# Sequence changes in a minibinder against SecB

The target was the protein-export protein SecB.

Target sequence: MDKNRGERNIMEQKNNPKISFENYRINKLLLRDLEEGEKEGQIGISIGLNDKKNQVKLGIDITTKTRFVEIEMLGVFEFDEKTPEDEKEKFLEINGAAILYPYIRAYISTITSFNKEGNALIIPTINFQSLYEERVKKQKEKSKTNTKKTNTKAK

Starting binder sequence: DIWIYRNIFIPLDGSKDDLKLRKLTRRIDIPLDESDDEKKIREKAKEELKIFLKRDFPEFAGFNRDITITREGNTLIITIEADDDFDFDFDDD

All structures and outcomes here are computed, and none rests on a binding measurement.

## R6K/N7D/F90A

In the starting binder, the initial baseline, Arg6 formed salt bridges with target Glu89 and Glu93 beside the like-charged Arg135. Binder Asn7 hydrogen-bonded to target Ser46, and Phe90 had no lasting contact. The design scored level with the baseline and was not kept. Lys6 preserved the salt bridges and Asp7 the hydrogen bond, which may explain the tie.

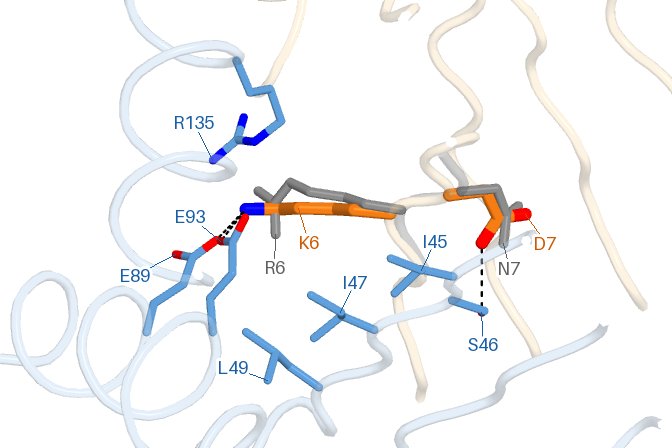
R6K/N7D near target Ser46, Glu89, Glu93 and Arg135, with old side chains gray, new ones orange and target residues blue. These views use one predicted model apiece and draw its polar contacts as dashes; the text goes by what most predictions agree on, which may be fewer bonds.

## W3H/Y5M/L12T

Binder Trp3 lay against target Gly48 to Asn50, Gln55 to Lys57, and Leu74. Binder Tyr5 covered target Gly48 and hydrogen-bonded to Lys57, while binder Leu12 rested on target Gly41 to Ile43. This design was predicted to bind far worse and could not be placed reliably. Losing broad aromatic and aliphatic surfaces together is a plausible cause.

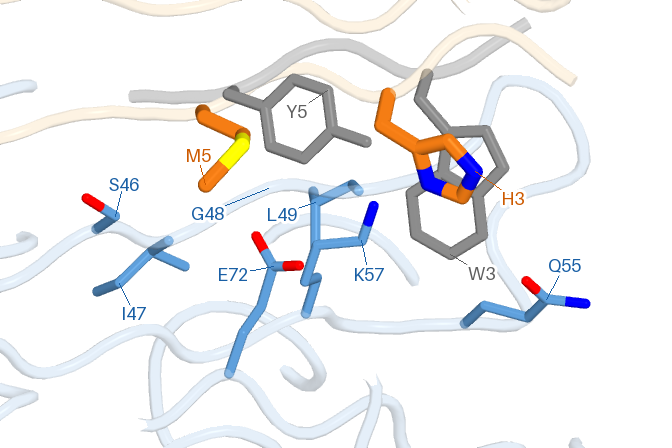
W3H/Y5M near target Gly48, Leu49, Gln55 and Lys57.

## D1G/I2M/I10R/F88L

Binder Asp1 engaged target Asn50 and Lys52, Ile2 paired with target Asp51, and Ile10 packed against target Ile43 and Ile45. Phe88 had no persistent partner. The design underperformed in silico, with an uncertain binding mode. Arginine may suit those nonpolar isoleucines poorly, though its effect was not isolated.

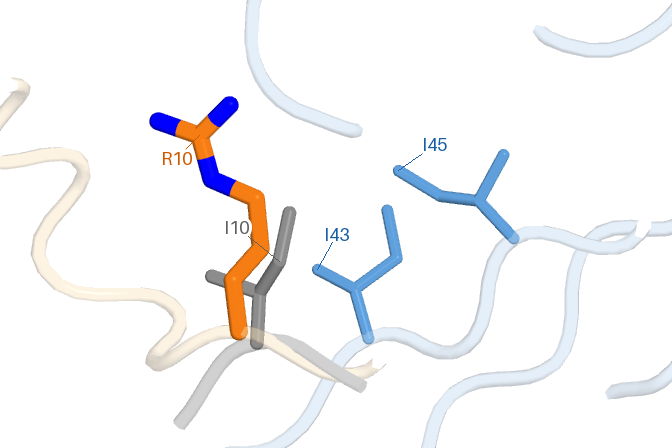
I10R beside target Ile43 and Ile45.

## I10G/L12I/P58G/F63P

Binder Ile10 and Leu12 made backbone hydrogen bonds to target Ile43 and Gly41, respectively, and packed nearby. Pro58 and Phe63 made no regular contact. The design came out ahead in the prediction and became the baseline.

The binder shifted, keeping both backbone bonds. Gly10 gave up side-chain packing, Ile12 additionally reached target Pro124, and Gly58 grazed target Ser143. Less bulk at position 10 may have let the strand settle differently, but no single change can be credited.

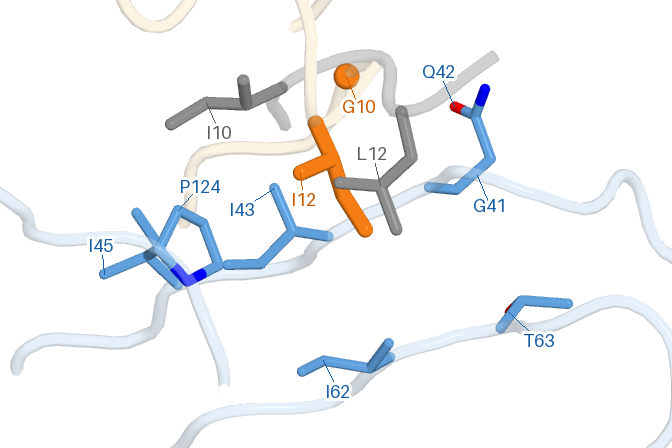
I10G/L12I near target Gly41, Ile43, Ile45 and Pro124.

## D1M/I4L/F9I

Binder Asp1 hydrogen-bonded to target Asn50 and formed a salt bridge with Lys52. Ile4 paired with the backbone of target Leu49, and Phe9 leaned on target Gln42. The design was far inferior to the baseline by the score. No dependable complex emerged to show which change mattered.

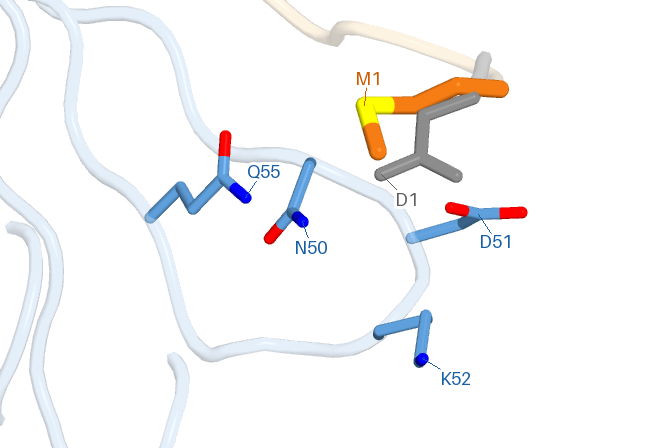
D1M near target Asn50, Asp51 and Lys52.

## I4T/G10E/F88H

Binder Ile4 and Gly10 bonded through their backbones to target Leu49 and Ile43, while Phe88 had no steady partner. Weaker binding was predicted. Both bonds survived, but the binder moved and its Asn7 stopped packing against target Ser46. Polar side chains may be unfavorable along this largely nonpolar target strand.

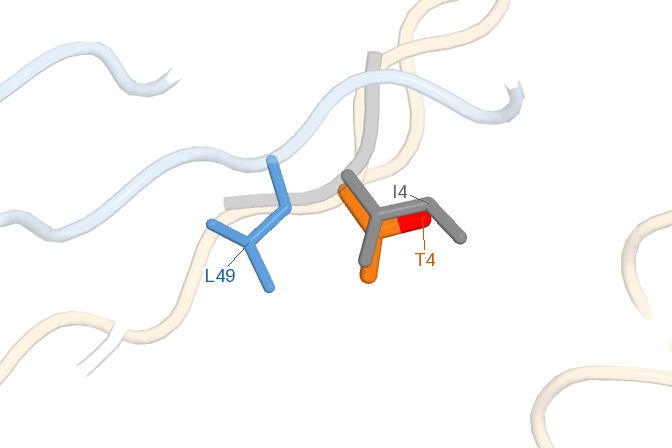
I4T beside target Leu49.

## I12A/L21V/D87E

Binder Ile12 packed against target Gly41 to Ile43 and Pro124, Leu21 brushed target Leu131, and Asp87 lacked a lasting contact. The design came out behind in the prediction. Ala12 touched target Ile62 but lost Ile43 and Pro124, and Val21 no longer reached the target. Reduced hydrophobic packing was a likely cause.

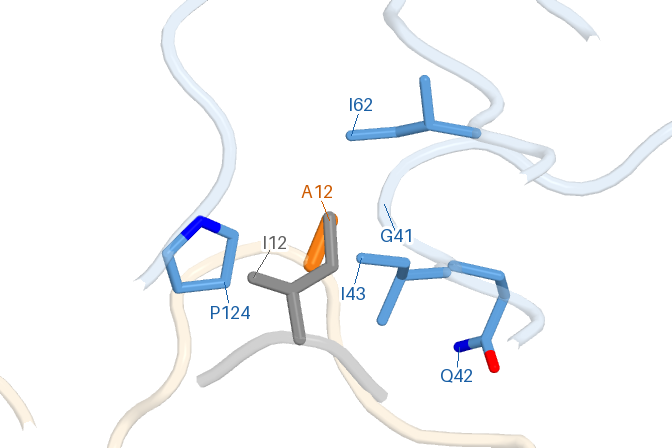
I12A near target Ile43, Ile62 and Pro124.

## Y5H/I8T/L19P/F90L

Binder Tyr5 contacted target Gly48 and Lys57, while Ile8 paired with target Ile45 and packed on Leu131. Leu19 lightly touched target Ile43 and Ile45, and Phe90 had no regular partner. The design underperformed severely in silico, leaving its position unresolved. Proline lacks a backbone NH and may have disrupted the binder's second strand, while Thr8 offered less nonpolar surface.

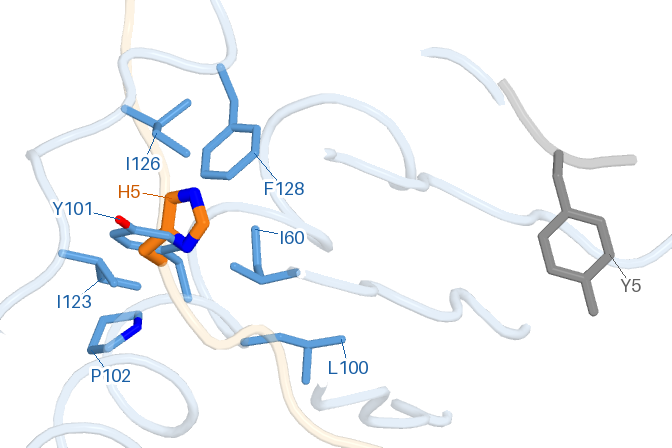
Y5H laid onto the baseline's pose, with target Ile60, Leu100, Tyr101 and Phe128.

## D1W/F9Y/I12T

Binder Asp1 met target Asn50 and Lys52, Phe9 met target Gln42, and Ile12 packed around target Ile43 and Pro124. Predicted binding was much weaker, with no trustworthy arrangement of the chains. Threonine may be too small and polar for position 12, although the other changes could have contributed.

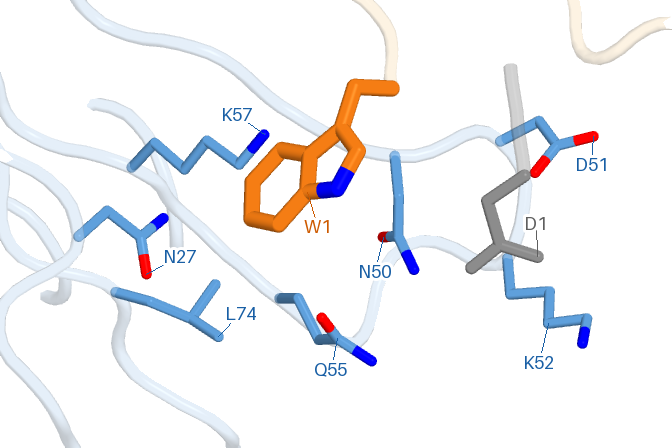
D1W laid onto the baseline's pose, near target Asn50, Asp51 and Lys52.

## Y5E/D87Y/D91E

Binder Tyr5 covered target Gly48 and hydrogen-bonded to Lys57, whereas Asp87 and Asp91 had no stable contacts. By the score, this design was inferior. In a shifted complex, Glu5 hydrogen-bonded to target Ser46 and formed a salt bridge with Lys57, but approached the like-charged Glu72. These polar contacts perhaps could not replace a flat ring over glycine.

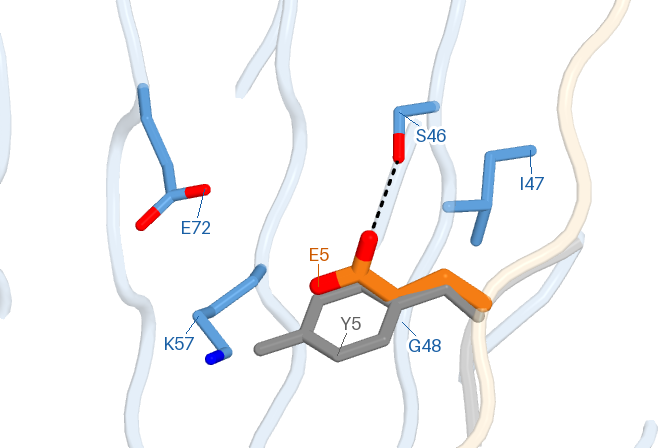
Y5E near target Ser46, Gly48, Lys57 and Glu72.

## D1N/I8M/F86W

Binder Asp1 engaged target Asn50 and Lys52, Ile8 packed on target Leu131, and Phe86 rested on target Lys138. The design fell far behind in the prediction and had no reliable placement. Methionine favors strands less than isoleucine does, which may have mattered where the binder paired with target Ile45.

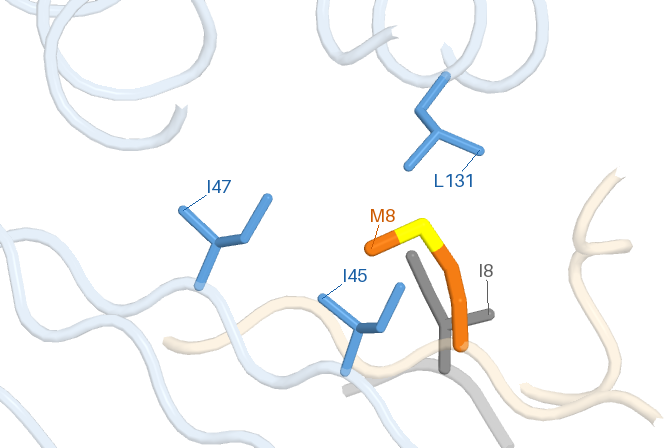
I8M near target Ile45, Ile47 and Leu131.

## D1E/I12A/D89S

Binder Asp1 contacted target Asn50 and Lys52, Ile12 reached target Ile43 and Pro124, and Asp89 had no consistent partner. The design was predicted to bind far worse, and its binding mode was uncertain. Alanine again accompanied a decline, suggesting that position 12 needed more bulk.

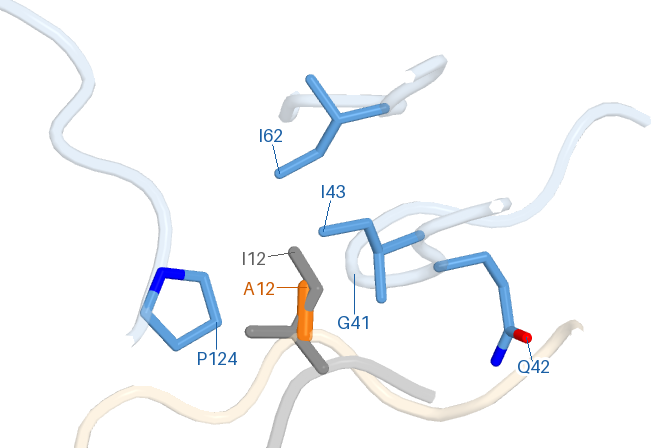
I12A near target Gly41, Ile43 and Pro124.

## D1K/I2H/I12F

Binder Asp1 contacted target Asn50 and Lys52, Ile2 paired with target Asp51, and Ile12 packed around target Ile43 and Pro124. Predicted binding was essentially unchanged, and the baseline stayed. Lys1 only skimmed target Asp51, to which His2 added a hydrogen bond. Phe12 extended to target Ile62, Leu121 and Ile123, so that patch apparently accepted a larger hydrophobic group.

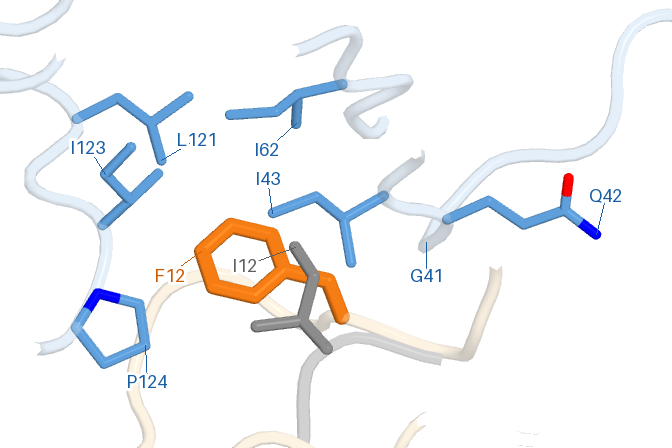
I12F near target Ile43, Ile62, Leu121, Ile123 and Pro124.

## Y5D/G10M/D56E

Binder Tyr5 contacted target Gly48 and Lys57, Gly10 paired with target Ile43, and Asp56 grazed target Gln139. The design was markedly inferior by the score and yielded no convincing complex. Losing the ring and restoring bulk at position 10 were both possible causes.

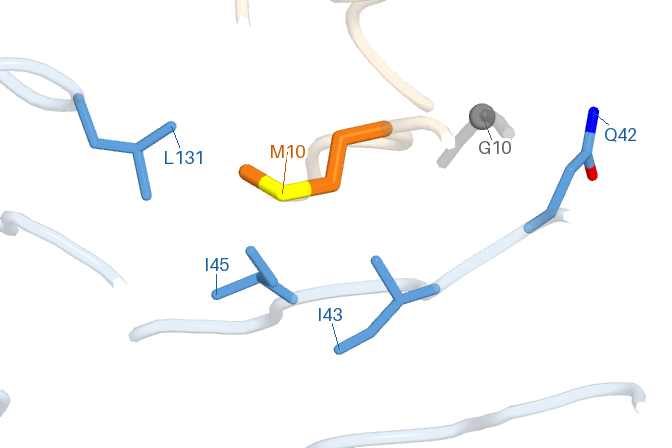
G10M near target Gln42, Ile43 and Ile45.

## D1G/R6K/G10A/D92F

Binder Asp1 formed a salt bridge with target Lys52, as Arg6 did with target Glu89 and Glu93. Gly10 paired with target Ile43, and Asp92 had no lasting contact. The prediction was a tie, so the baseline remained. The binder shifted, keeping only the Glu93 bridge of these, while Ala10 retained its backbone bond and Phe92 reached target Pro124. Gains and losses may have cancelled.

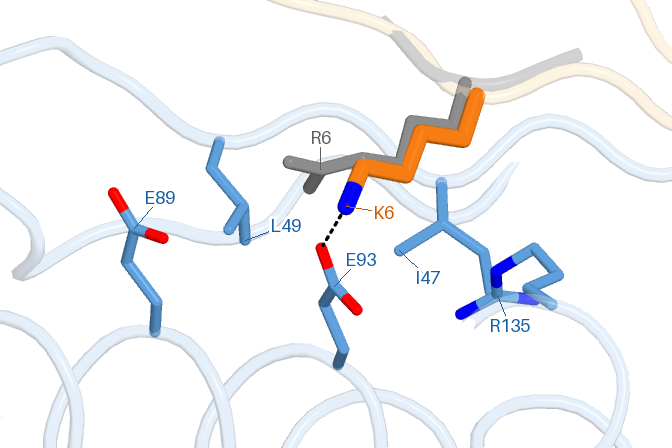
R6K near target Glu89, Glu93 and Arg135.

## D1G/R6L/L19I

Binder Asp1 engaged target Asn50 and Lys52. Arg6 bridged to target Glu89 and Glu93 but lay against Arg135, and Leu19 only brushed target Ile43 and Ile45. The design was predicted to bind more tightly and became the baseline.

Gly1 kept little contact. Leu6 packed on target Arg135 without the charge repulsion that arginine or lysine brought, and Ile19 packed on target Ile43 and Pro124. Binder Leu21, Asp84 and Phe86 gained contacts with target Ile45, Lys142 and Arg135, respectively. Relieved repulsion and added packing probably outweighed the lost salt bridges.

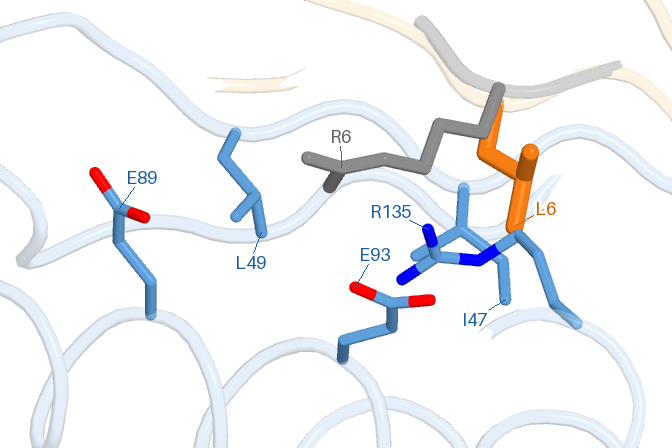
R6L near target Glu89, Glu93 and Arg135.

## I2L/P63I/D83Y/F88L

Binder Ile2 paired with target Asp51, and Pro63 grazed target Thr150. Asp83 now formed a salt bridge with target Lys142, and Phe88 packed on target Ser130, Leu131 and Glu134. The design greatly underperformed in silico and could not be positioned with confidence. Weakened contacts with that target helix may have been responsible.

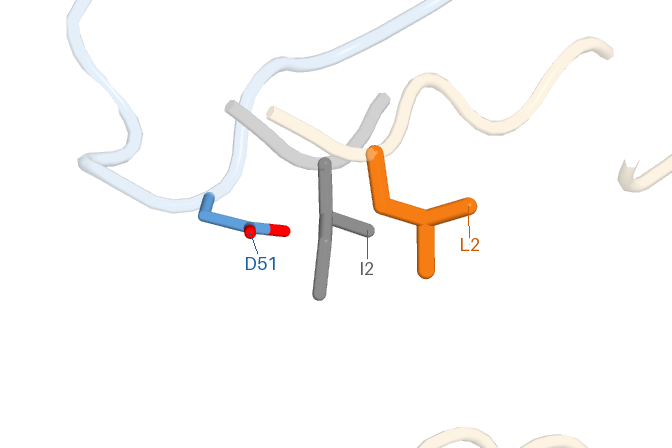
I2L beside target Asp51.

## E59K/F60M/F90M

Binder Glu59 had no steady partner, Phe60 lightly touched target Ser143 and Asn146, and Phe90 packed on target Ile126. This design outperformed the baseline in silico and replaced it.

Met90 reached target Pro124 as well as Ile126, while Lys59 and Met60 skimmed target Gln139. Binder Ile4 gained packing on target Leu49 and Asp56 a backbone hydrogen bond to target Arg135, though Asp84 lost its salt bridge. Flexible methionine may have fitted better, but the changes were not separated.

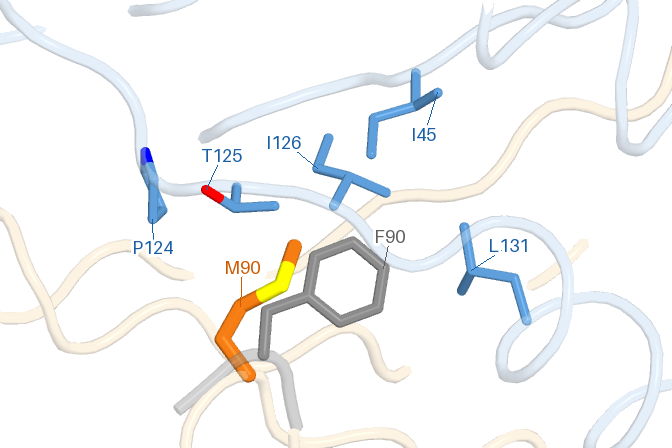
F90M near target Pro124, Thr125 and Ile126.

## The resulting design

The best design carried D1G/R6L/I10G/L12I/L19I/E59K/F60M/F63P/F90M together with P58G. It was predicted to bind far better than the starting binder, with a confidently modelled interface.

Final binder sequence: GIWIYLNIFGPIDGSKDDIKLRKLTRRIDIPLDESDDEKKIREKAKEELKIFLKRDFGKMAGPNRDITITREGNTLIITIEADDDFDFDMDDD

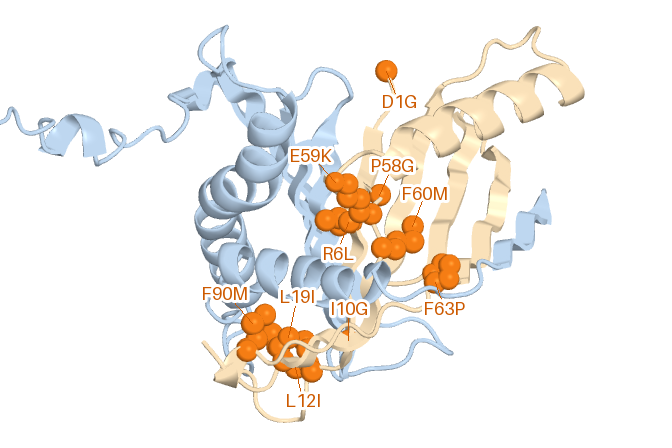
The final complex, with the target pale blue, the binder pale orange and side chains that differ from the start as orange spheres.

## What the predictions favor

The predictions favored a binder whose residues 2 to 12 paired backbone to backbone with target Gly41 to Asp51. Along that stretch they favored aromatic Trp3 and Tyr5 near target Gly48 and Lys57, isoleucine at 4 and 8, and a hydrogen-bonding residue at 7 facing target Ser46. Uncharged leucine suited position 6 beside target Arg135. Glycine or alanine suited position 10, and a sizeable hydrophobic residue suited position 12. The salt bridge at position 1 appeared dispensable.

In the final model, binder Ile19, Leu21 and Met90 covered target Ile43, Ile45, Pro124 and Ile126, while Phe86 and Phe88 lay on the target helix around Leu131. Binder residues 65 to 69 also paired with the target's C-terminal strand, although no design changed them.

The predictions argued against replacing Tyr5, placing alanine or threonine at 12, putting long or charged side chains at 10, and adding polar residues or proline at nonpolar strand positions. Every design combined several changes, so these preferences remain inferences.